Side-chain edits in a nanobody against a Rehaibacterium terrae protein

The target was the protein required for attachment to host cells from Rehaibacterium terrae, or possibly one domain of it. Its site spanned a strand and an adjacent helix. Nothing described here was made or assayed; all structures and binding effects are predictions.

Target sequence: MKRTWILVANRTHARLFMGCEGDDAVAELDAFVNPGAAQMPCPRHAPGTVHPQTEARFARRFALMLDAVLDQGRVERRYDRLLLAAPTPFLDVLRDSLSTPVRRKLVGECDSDLITLTPPEIAARLCPRLKAIA

Starting nanobody, numbered sequentially rather than by an antibody scheme: QVQLVESGGGLVQPGGRLRLSCAASGFPHLGGTMQWYRQSPGTERELVAAIRIFDGTTDYGDSVKGRFTISRDNAKTTVYLEMNSLKPEDTATYYCSAKTVFGNYWGRGTQVTVSS

Folding the sequences together gives this model.
């Protein structure tokens, strides 16, 4: 039976699930917070400051840390397939930050911020995508 | 590999205070639950405090409620245990632990001794 990890993320938070493996159900395995989220206050002092570049650096750093989690799961043979759900532009940052071995497990993407959805809602949105691959 | 390094233990008088630190490397500072356990000789390890990294939810053992506080730094790379109003029965080896999707990881521990 192919095991599927599902990473639901945005630039500040991520939730990791396993499921969509014969039924339309997922179970939450872990949840993460971007360490830089607490260091990304939004002071509206001046347009064109380096504030957007700082947010981009923290987003890239978070994506690399998420890749490290996914890579350890791959090395430990915890999953065979990977699905990403995240809003653009963070989805692009996340995809581009995946190491080659992790990216080879990627079977689908969803361009949406699903971080607040319940596990049944996540399953309803994402499990049909995996059935179409069969 | 996850590494957990405790510091801040030592000898202190009753009624004193200490601050323990746990520096985590790898992915535990992103997620999971960070915990402090303690163990005296001849006893089982006992949960002292826990913090869920995702939302900051905390939990405490009954014997330390109101005296100990678990927290983390703004970068979420270090977890602290502030210990106030220390008592001789708080004497133990204190261990930092990370509960993750990959299992539980343990530090080597730091000794806290509360004695006159």
């Amino acid at each position: 039976m192919k095991r599927t990890w599902i990473l639901v993320a945005n630039r500040t938070h991520a939730r990791l699930f396993m499921g969509c493996e014969g039924d339309d159900a997922v179970a939450e395995l872990d949840a993460f917070v971007n360490p830089g989220a607490a260091q990304m206050p939004c002071p509206r002092h001046a347009p064109g400051t380096v504030h957007p570049q700082t947010e981009a650096r923290f987003a890239r750093r978070f994506a690399l840390m998420l890749d490290a989690v996914l890579d350890q799961g791959r090395v430990e043979r915890r999953y065979d397939r990977l699905l990403l759900a995240a809003p653009t532009p963070f989805l692009d940052v996340l995809r581009d930050s995946l190491s080659t071995p992790v990216r080879r497990k990627l079977v689908g993407e969803c361009d949406s911020d699903l971080i607040t959805l319940t596990p049944p809602e996540i399953a309803a949105r994402l499990c049909p995508r995996l059935k179409a691959i069969a | 590999q996850v590494q957990l390094v405790e510091s801040g233990g030592g000898l202190v008088q009753p009624g004193g205070r200490l601050r323990l630190s746990c520096a985590a490397s790898g992915f535990p500072h992103l997620g999971g639950t960070m915990q402090w356990y303690r163990q005296s000789p001849g006893t089982e390890r006992e949960l002292v405090a826990a913090i869920r990294i995702f939302d900051g939810t905390t939990d405490y053992g009954d014997s330390v409620k109101g005296r100990f506080t678990i927290s983390r730094d703004n970068a979420k790379t270090t977890v602290y245990l502030e210990m106030n109003s220390l008592k001789p029965e708080d004497t133990a080896t204190y261990y930092c632990s990370a509960k993750t999707v990959f299992g539980n990881y343990w530090g080597r521990g730091t000794q806290v001794t509360v004695s006159s």

Initially, the binder's CDR1 loop formed backbone hydrogen bonds with target Asp30, Ala31 and Val33. CDR2 rested on target His13, Arg15, Ala31 and Phe32, while CDR3 reached from the strand to the helix around Gly73. Each mutant was built on the best design so far and compared with it. Edited positions always belong to the binder.

Mutant 1. Phenylalanine 27 was changed to leucine, isoleucine 53 to tyrosine and valine 101 to tyrosine. Phe27 had packed on target Val69, Ile53 had grazed Val33, and Val101 had lain against Leu29 and Asp30. Affinity was estimated to be far lower, and the edits were discarded. No reliable pose emerged. Tyrosine may have been too bulky at 101, but the effects could not be separated.

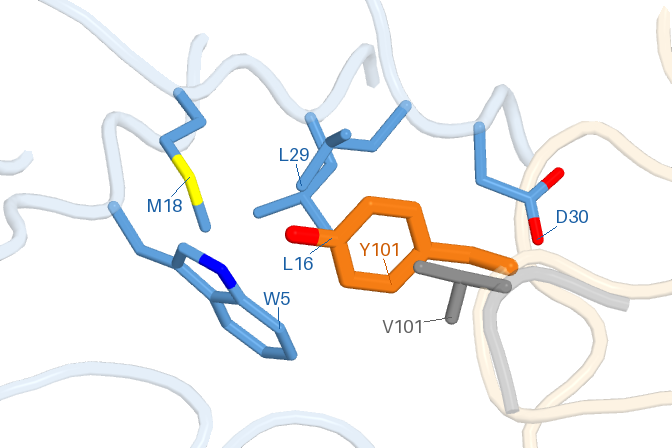
Valine 101 to tyrosine, overlaid on the earlier pose near target Trp5, Leu29 and Asp30, with the old side chain gray, the new one orange and target residues blue. Each close-up shows one of several predicted models, with close polar atoms joined by dashes; the discussion ignores those that don't recur across predictions.

Mutant 2. Phenylalanine 27, which touched target Val69, was changed to glycine. This left predicted binding essentially unchanged, and the starting design was retained. Gly27 made no consistent contact and binder Leu30 lost its backbone bond to target Val33, but binder Pro28 now met Ala68. The ring at 27 appeared dispensable.

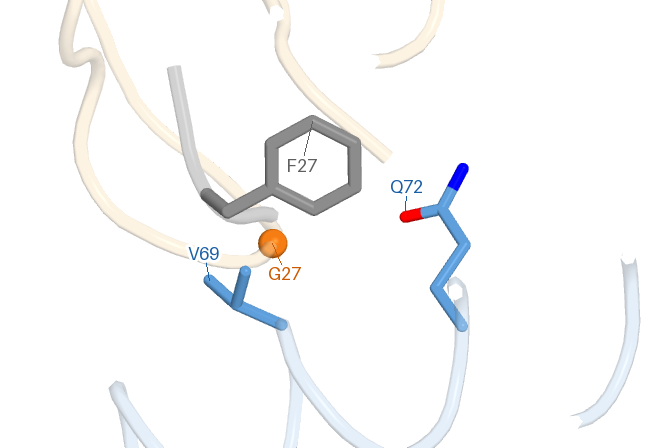
Phenylalanine 27 to glycine, with target Val69 and Gln72.

Mutant 3. Phenylalanine 27 was changed to arginine, glycine 32 to phenylalanine and phenylalanine 102 to tryptophan. Phe27 had touched target Val69, Gly32 had bonded through its backbone to Asp30 and Ala31, and Phe102 had packed on Trp5, Val69, Gln72 and Gly73. Together the edits yielded a tighter predicted binder, which became the best design so far. The pose shifted. Binder Phe32 covered target Glu28, Leu29 and Asp30, Trp102 lay on Gln72, Gly73, Glu76 and Arg78, and Arg27 had no steady partner. Binder Pro28 took over from Leu30 against target Pro35, His29 reached target Phe32, and Val101 reached Leu16. The larger rings plausibly buried more surface, although no edit could be credited individually.

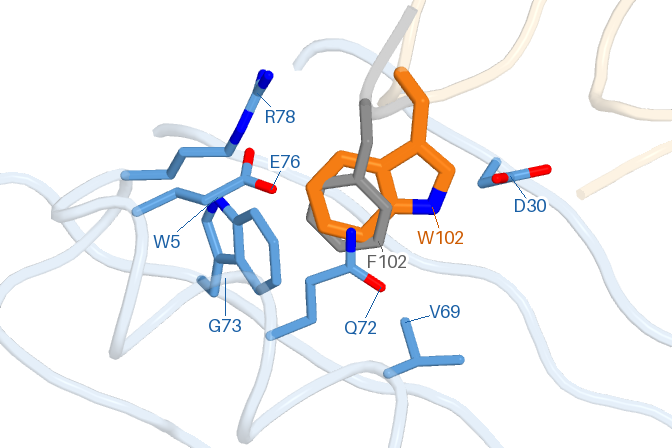
Phenylalanine 102 to tryptophan, with target Gln72, Gly73, Glu76 and Arg78.

Mutant 4. Histidine 29, which packed on target Phe32, was changed to arginine. The estimated affinity fell sharply, and histidine was kept. The complex could not be modelled with confidence. A compact ring may suit this aromatic neighbour better than a long, charged chain does.

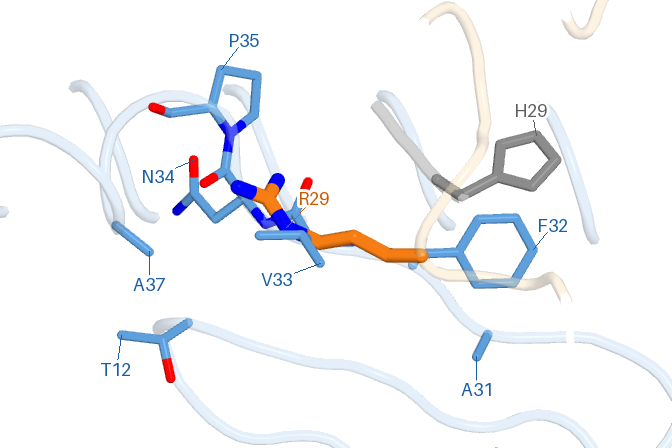
Histidine 29 to arginine, overlaid on the earlier pose near target Phe32, Val33 and Pro35.

Mutant 5. Phenylalanine 32, lying across target Glu28, Leu29 and Asp30, was returned to glycine. The reversion greatly weakened predicted binding and was dropped. No dependable pose was found. Glycine had served in the starting design, so the shifted arrangement had apparently come to rely on the ring covering this strand.

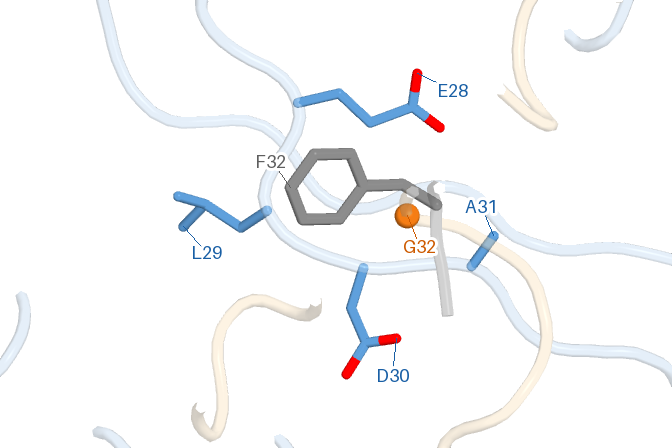
Phenylalanine 32 to glycine, overlaid on the earlier pose beside target Glu28 to Ala31.

Mutant 6. Valine 101 was changed to isoleucine. The valine had packed on target Trp5, Leu16, Leu29 and Asp30, with its backbone hydrogen-bonded to Leu29, Asp30 and Arg78. The edit gave a much looser binder in the model and was not retained. Ile101 lost the Leu16 contact and the bonds to Leu29 and Arg78, and binder Trp102 left target Gly73. The extra carbon probably kept the loop from seating fully.

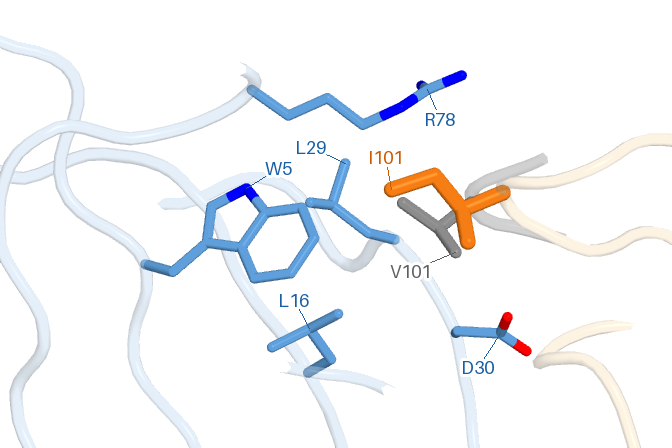
Valine 101 to isoleucine, with target Trp5, Leu16, Leu29, Asp30 and Arg78.

Mutant 7. Proline 28 was changed to phenylalanine, aspartate 55 to glutamate and asparagine 104 to glutamate. Pro28 had packed on target Pro35 and Met65 and shared a backbone bond with Val33; the others had no steady contacts. Affinity was estimated to be higher, and all three edits were carried forward. Phe28 kept proline's contacts and extended to target Phe32, Phe62, Leu66 and Val69, while binder Gly31 gained backbone bonds to Asp30 and Ala31. Glu55 only brushed Thr118 and Pro119, and Glu104 remained free of the target. Filling the hydrophobic pocket between strand and helix was the likeliest explanation, though that edit was not tested alone.

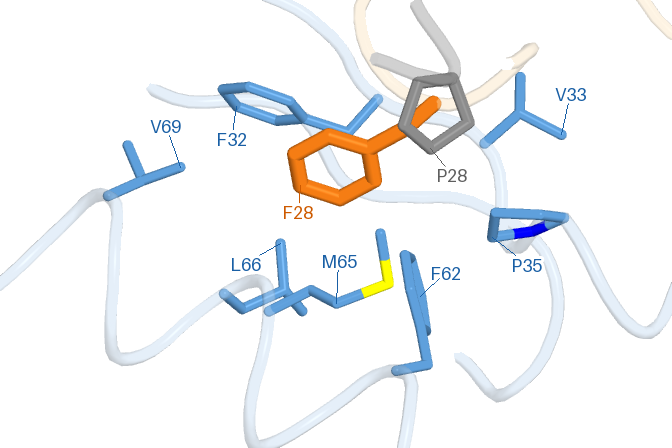
Proline 28 to phenylalanine, with target Phe32, Pro35, Phe62, Met65, Leu66 and Val69.

Mutant 8. Glutamate 55, in slight contact with target Thr118 and Pro119, was changed to arginine. This severely weakened computed binding, so glutamate stayed. No convincing pose resulted. Such marginal contacts did not explain the loss, but the new positive charge may have been repelled by target Arg15, against which binder Phe54 packed.

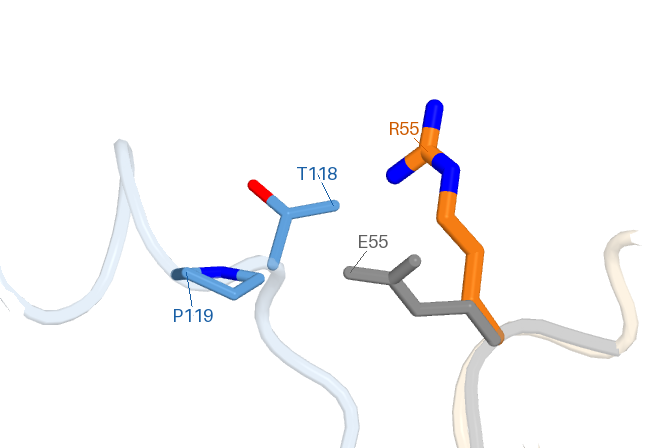
Glutamate 55 to arginine, overlaid on the earlier pose near target Thr118 and Pro119.

Mutant 9. Phenylalanine 54 was changed to proline, glutamate 55 to valine and valine 101 to isoleucine. Phe54 had packed on target His13, Arg15, Ala31 and Ile115, Glu55 had skimmed Thr118 and Pro119, and Val101 had nestled against Trp5, Leu16, Leu29 and Asp30. The combination produced a far looser predicted binder and was set aside. Its placement was uncertain. Isoleucine had already been unfavorable alone, so any further cost of removing the ring or the charge was unresolved.

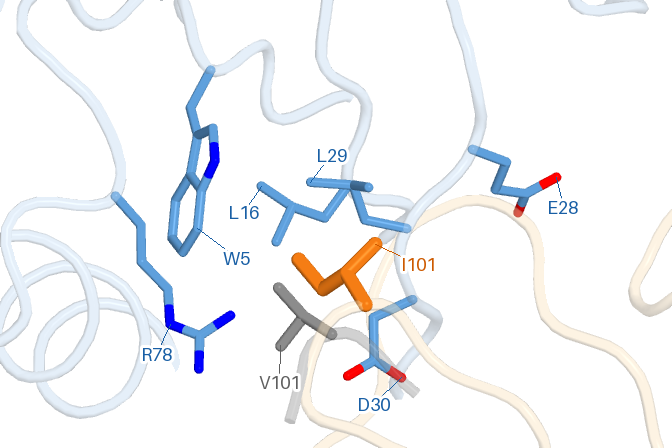
Valine 101 to isoleucine, overlaid on the earlier pose near target Trp5, Leu16, Leu29 and Asp30.

Mutant 10. Phenylalanine 28, seated in the pocket lined by target Phe62, Leu66 and Val69, was changed to tyrosine. The estimated affinity was lower, and phenylalanine was retained. Tyr28 still touched target Phe32, Pro35 and Met65 and bonded to the Val33 backbone, but no longer met those lining residues. Its hydroxyl was probably costly to bury among nonpolar side chains.

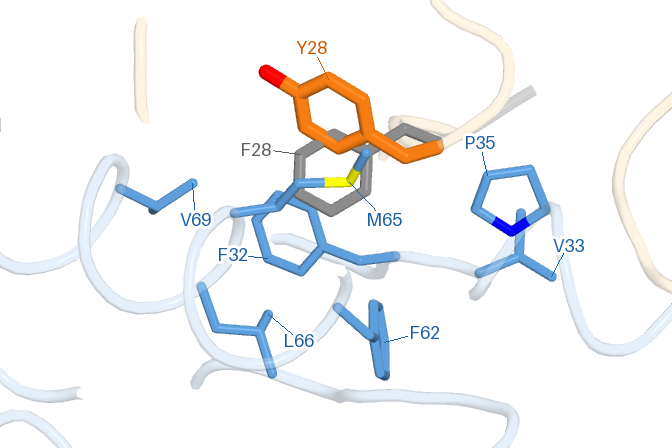
Phenylalanine 28 to tyrosine, with target Phe32, Phe62, Met65, Leu66 and Val69.

Mutant 11. Arginine 27 was changed to phenylalanine, glycine 31 to phenylalanine and phenylalanine 32 to proline. Arg27 had grazed target Val33 and Pro35, Gly31 had hydrogen-bonded to Asp30 and Ala31, and Phe32 had covered Glu28 to Asp30. The edits weakened predicted binding and were not adopted. Phe27 remained peripheral, Phe31 lost glycine's bonds, and Pro32 touched Ala31 in place of Leu29. Binder Glu55 gained a salt bridge to target Arg15 but approached the like-charged Glu28. Binder Phe54 left Ile115, and framework contacts with His13 and Val33 disappeared. Poorer backbone pairing along the strand may have contributed most.

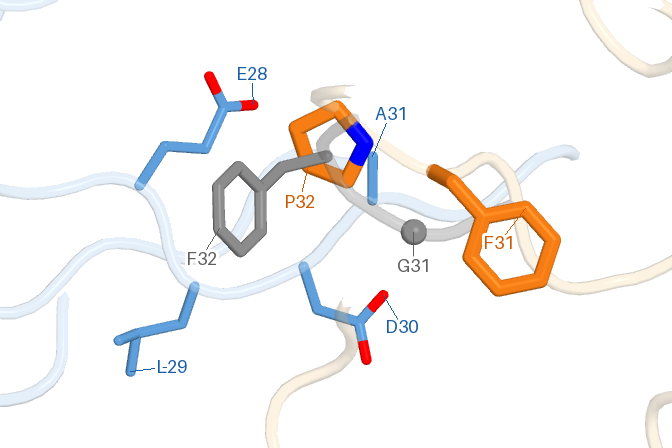
Phenylalanine 32 to proline and glycine 31 to phenylalanine, with target Glu28 to Ala31.

Mutant 12. Tryptophan 102, which packed on target Gln72, Gly73, Glu76 and Arg78, was changed to leucine. The result was a much looser modelled binder, and tryptophan stayed. Leu102 made only glancing contact with Gln72 and Arg78, and binder Glu55 came close to target Glu28. Glycine leaves a flat patch on a helix, which a broad ring presumably covers better than a branched chain.

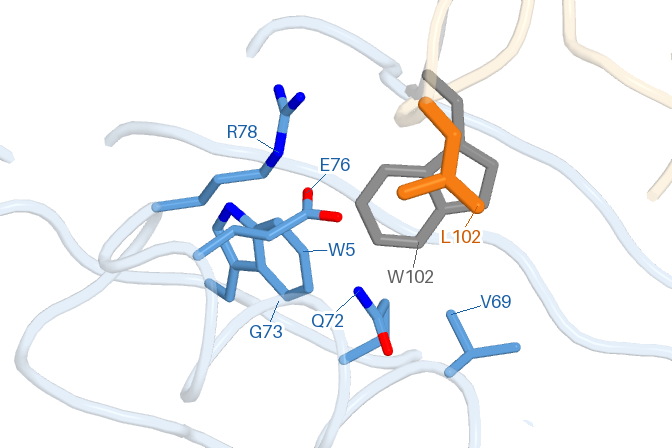
Tryptophan 102 to leucine, with target Gln72, Gly73, Glu76 and Arg78.

Mutant 13. Isoleucine 53, which had no steady target contact, was changed to threonine. Affinity was estimated to rise, and this became the best design so far. Thr53 packed on target Ala31. A smaller, more polar residue may have let CDR2 settle closer to the strand.

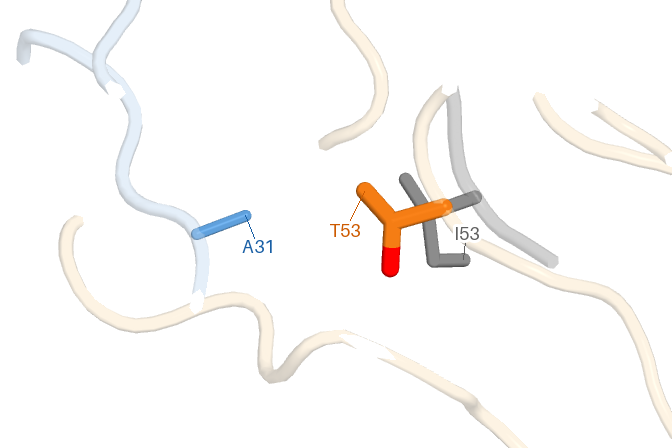
Isoleucine 53 to threonine, with target Ala31.

Mutant 14. Valine 101, still against target Trp5, Leu16, Leu29 and Asp30, was changed to isoleucine, now alongside Thr53. The edit weakened predicted binding and was dropped. The bond to target Arg78 survived this time, but the Leu16 contact, the Leu29 backbone bond and the packing of Trp102 on Gly73 were again lost. The repetition suggested a recess sized closely to valine.

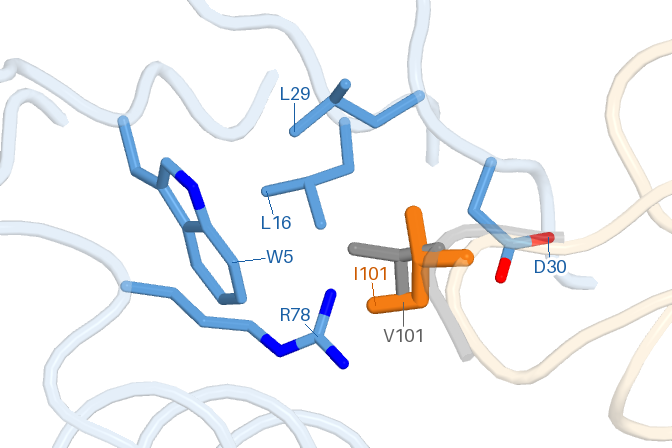
Valine 101 to isoleucine, with target Trp5, Leu16, Leu29, Asp30 and Arg78.

Mutant 15. Methionine 34, which did not steadily touch the target, was changed to arginine. This yielded a tighter predicted binder and was carried forward. Arg34 made no consistent contact either. Binder Glu55 formed a salt bridge with target Arg15, whereas Thr53 and Phe54 left Ala31 and framework Ala75 lost its bond to His13. The effect was presumably indirect, and the contacts did not fully explain it. This position usually faces the nanobody core, so the gain may not generalize.

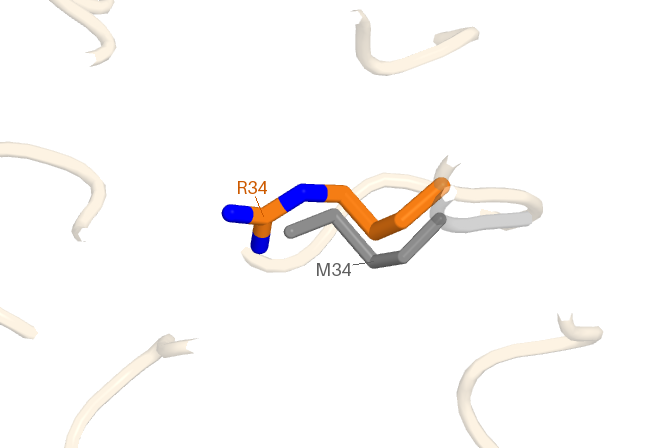
Methionine 34 to arginine, with no target residue near enough to be drawn.

Mutant 16. Lysine 99, which lightly touched target Leu29, was changed to arginine. The estimated affinity was close to that of the best design so far, and lysine was kept. Arg99 had no steady partner. Exchanging one positive side chain for another at the interface's edge apparently mattered little.

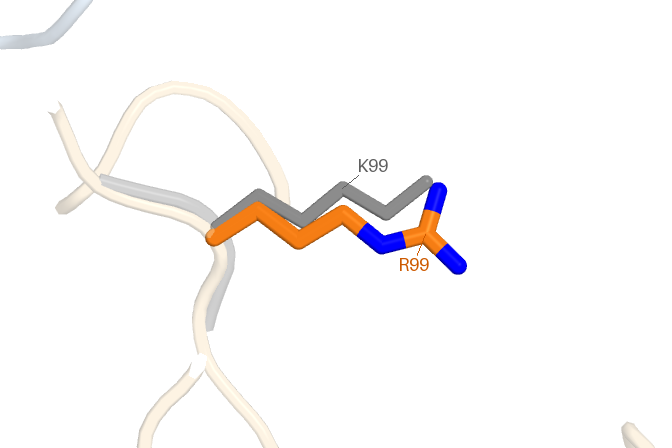
Lysine 99 to arginine, with no target residue within drawing range.

Mutant 17. Arginine 27 was changed to serine, phenylalanine 28 to leucine and glycine 31 to serine. Arg27 had brushed target Val33 to Pro35, Phe28 had filled the hydrophobic pocket, and Gly31 had bonded to Asp30 and Ala31. Predicted binding was greatly weakened, and the edits were discarded. No trustworthy pose was obtained. Leucine may have underfilled the pocket, or serine at 31 may have disturbed the strand pairing.

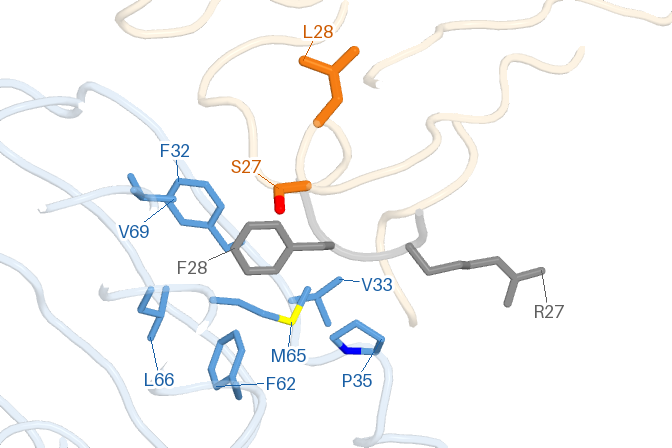
Phenylalanine 28 to leucine and arginine 27 to serine, overlaid on the earlier pose near target Val33, Pro35, Phe62 and Leu66.

The best design overall was mutant 15, which had a confidently modelled interface and was predicted to bind far better than the start. It carried Arg27, Phe28, Phe32, Arg34, Thr53, Glu55, Trp102 and Glu104.

Final sequence: QVQLVESGGGLVQPGGRLRLSCAASGRFHLGFTRQWYRQSPGTERELVAAIRTFEGTTDYGDSVKGRFTISRDNAKTTVYLEMNSLKPEDTATYYCSAKTVWGEYWGRGTQVTVSS

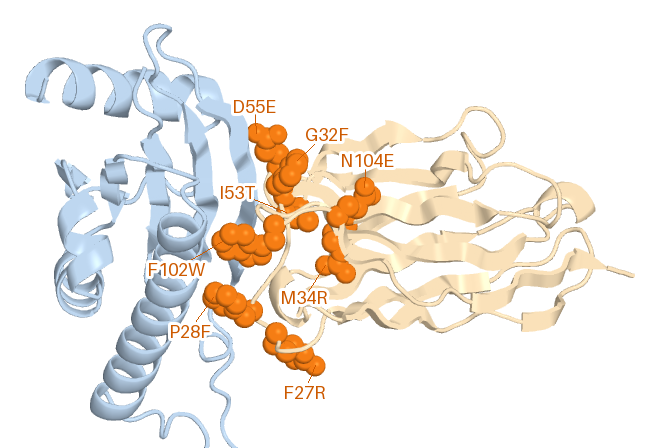
The final complex, with the target pale blue, the binder pale orange and side chains differing from the start as orange spheres.

For this target, the predictions favored aromatic side chains arranged around backbone pairing with the Leu29 to Val33 strand. In the binder, this meant phenylalanine at 28 for the pocket at target Phe62 and Leu66, phenylalanine at 32 over the strand, and tryptophan at 102 against the helix at Gly73. Valine at 101 suited the recess by target Trp5 and Leu16, and histidine at 29 suited target Phe32. Gly31 bonded to the strand and Phe54 packed by His13 and Arg15, although neither was edited alone. Glutamate at 55 complemented target Arg15, while Thr53 and Arg34 helped for less certain reasons. Positions 27 and 99 appeared tolerant. The predictions disfavored a hydroxyl on the ring at 28, arginine at 29 or 55, loss of the rings at 32 or 102, and anything larger than valine at 101.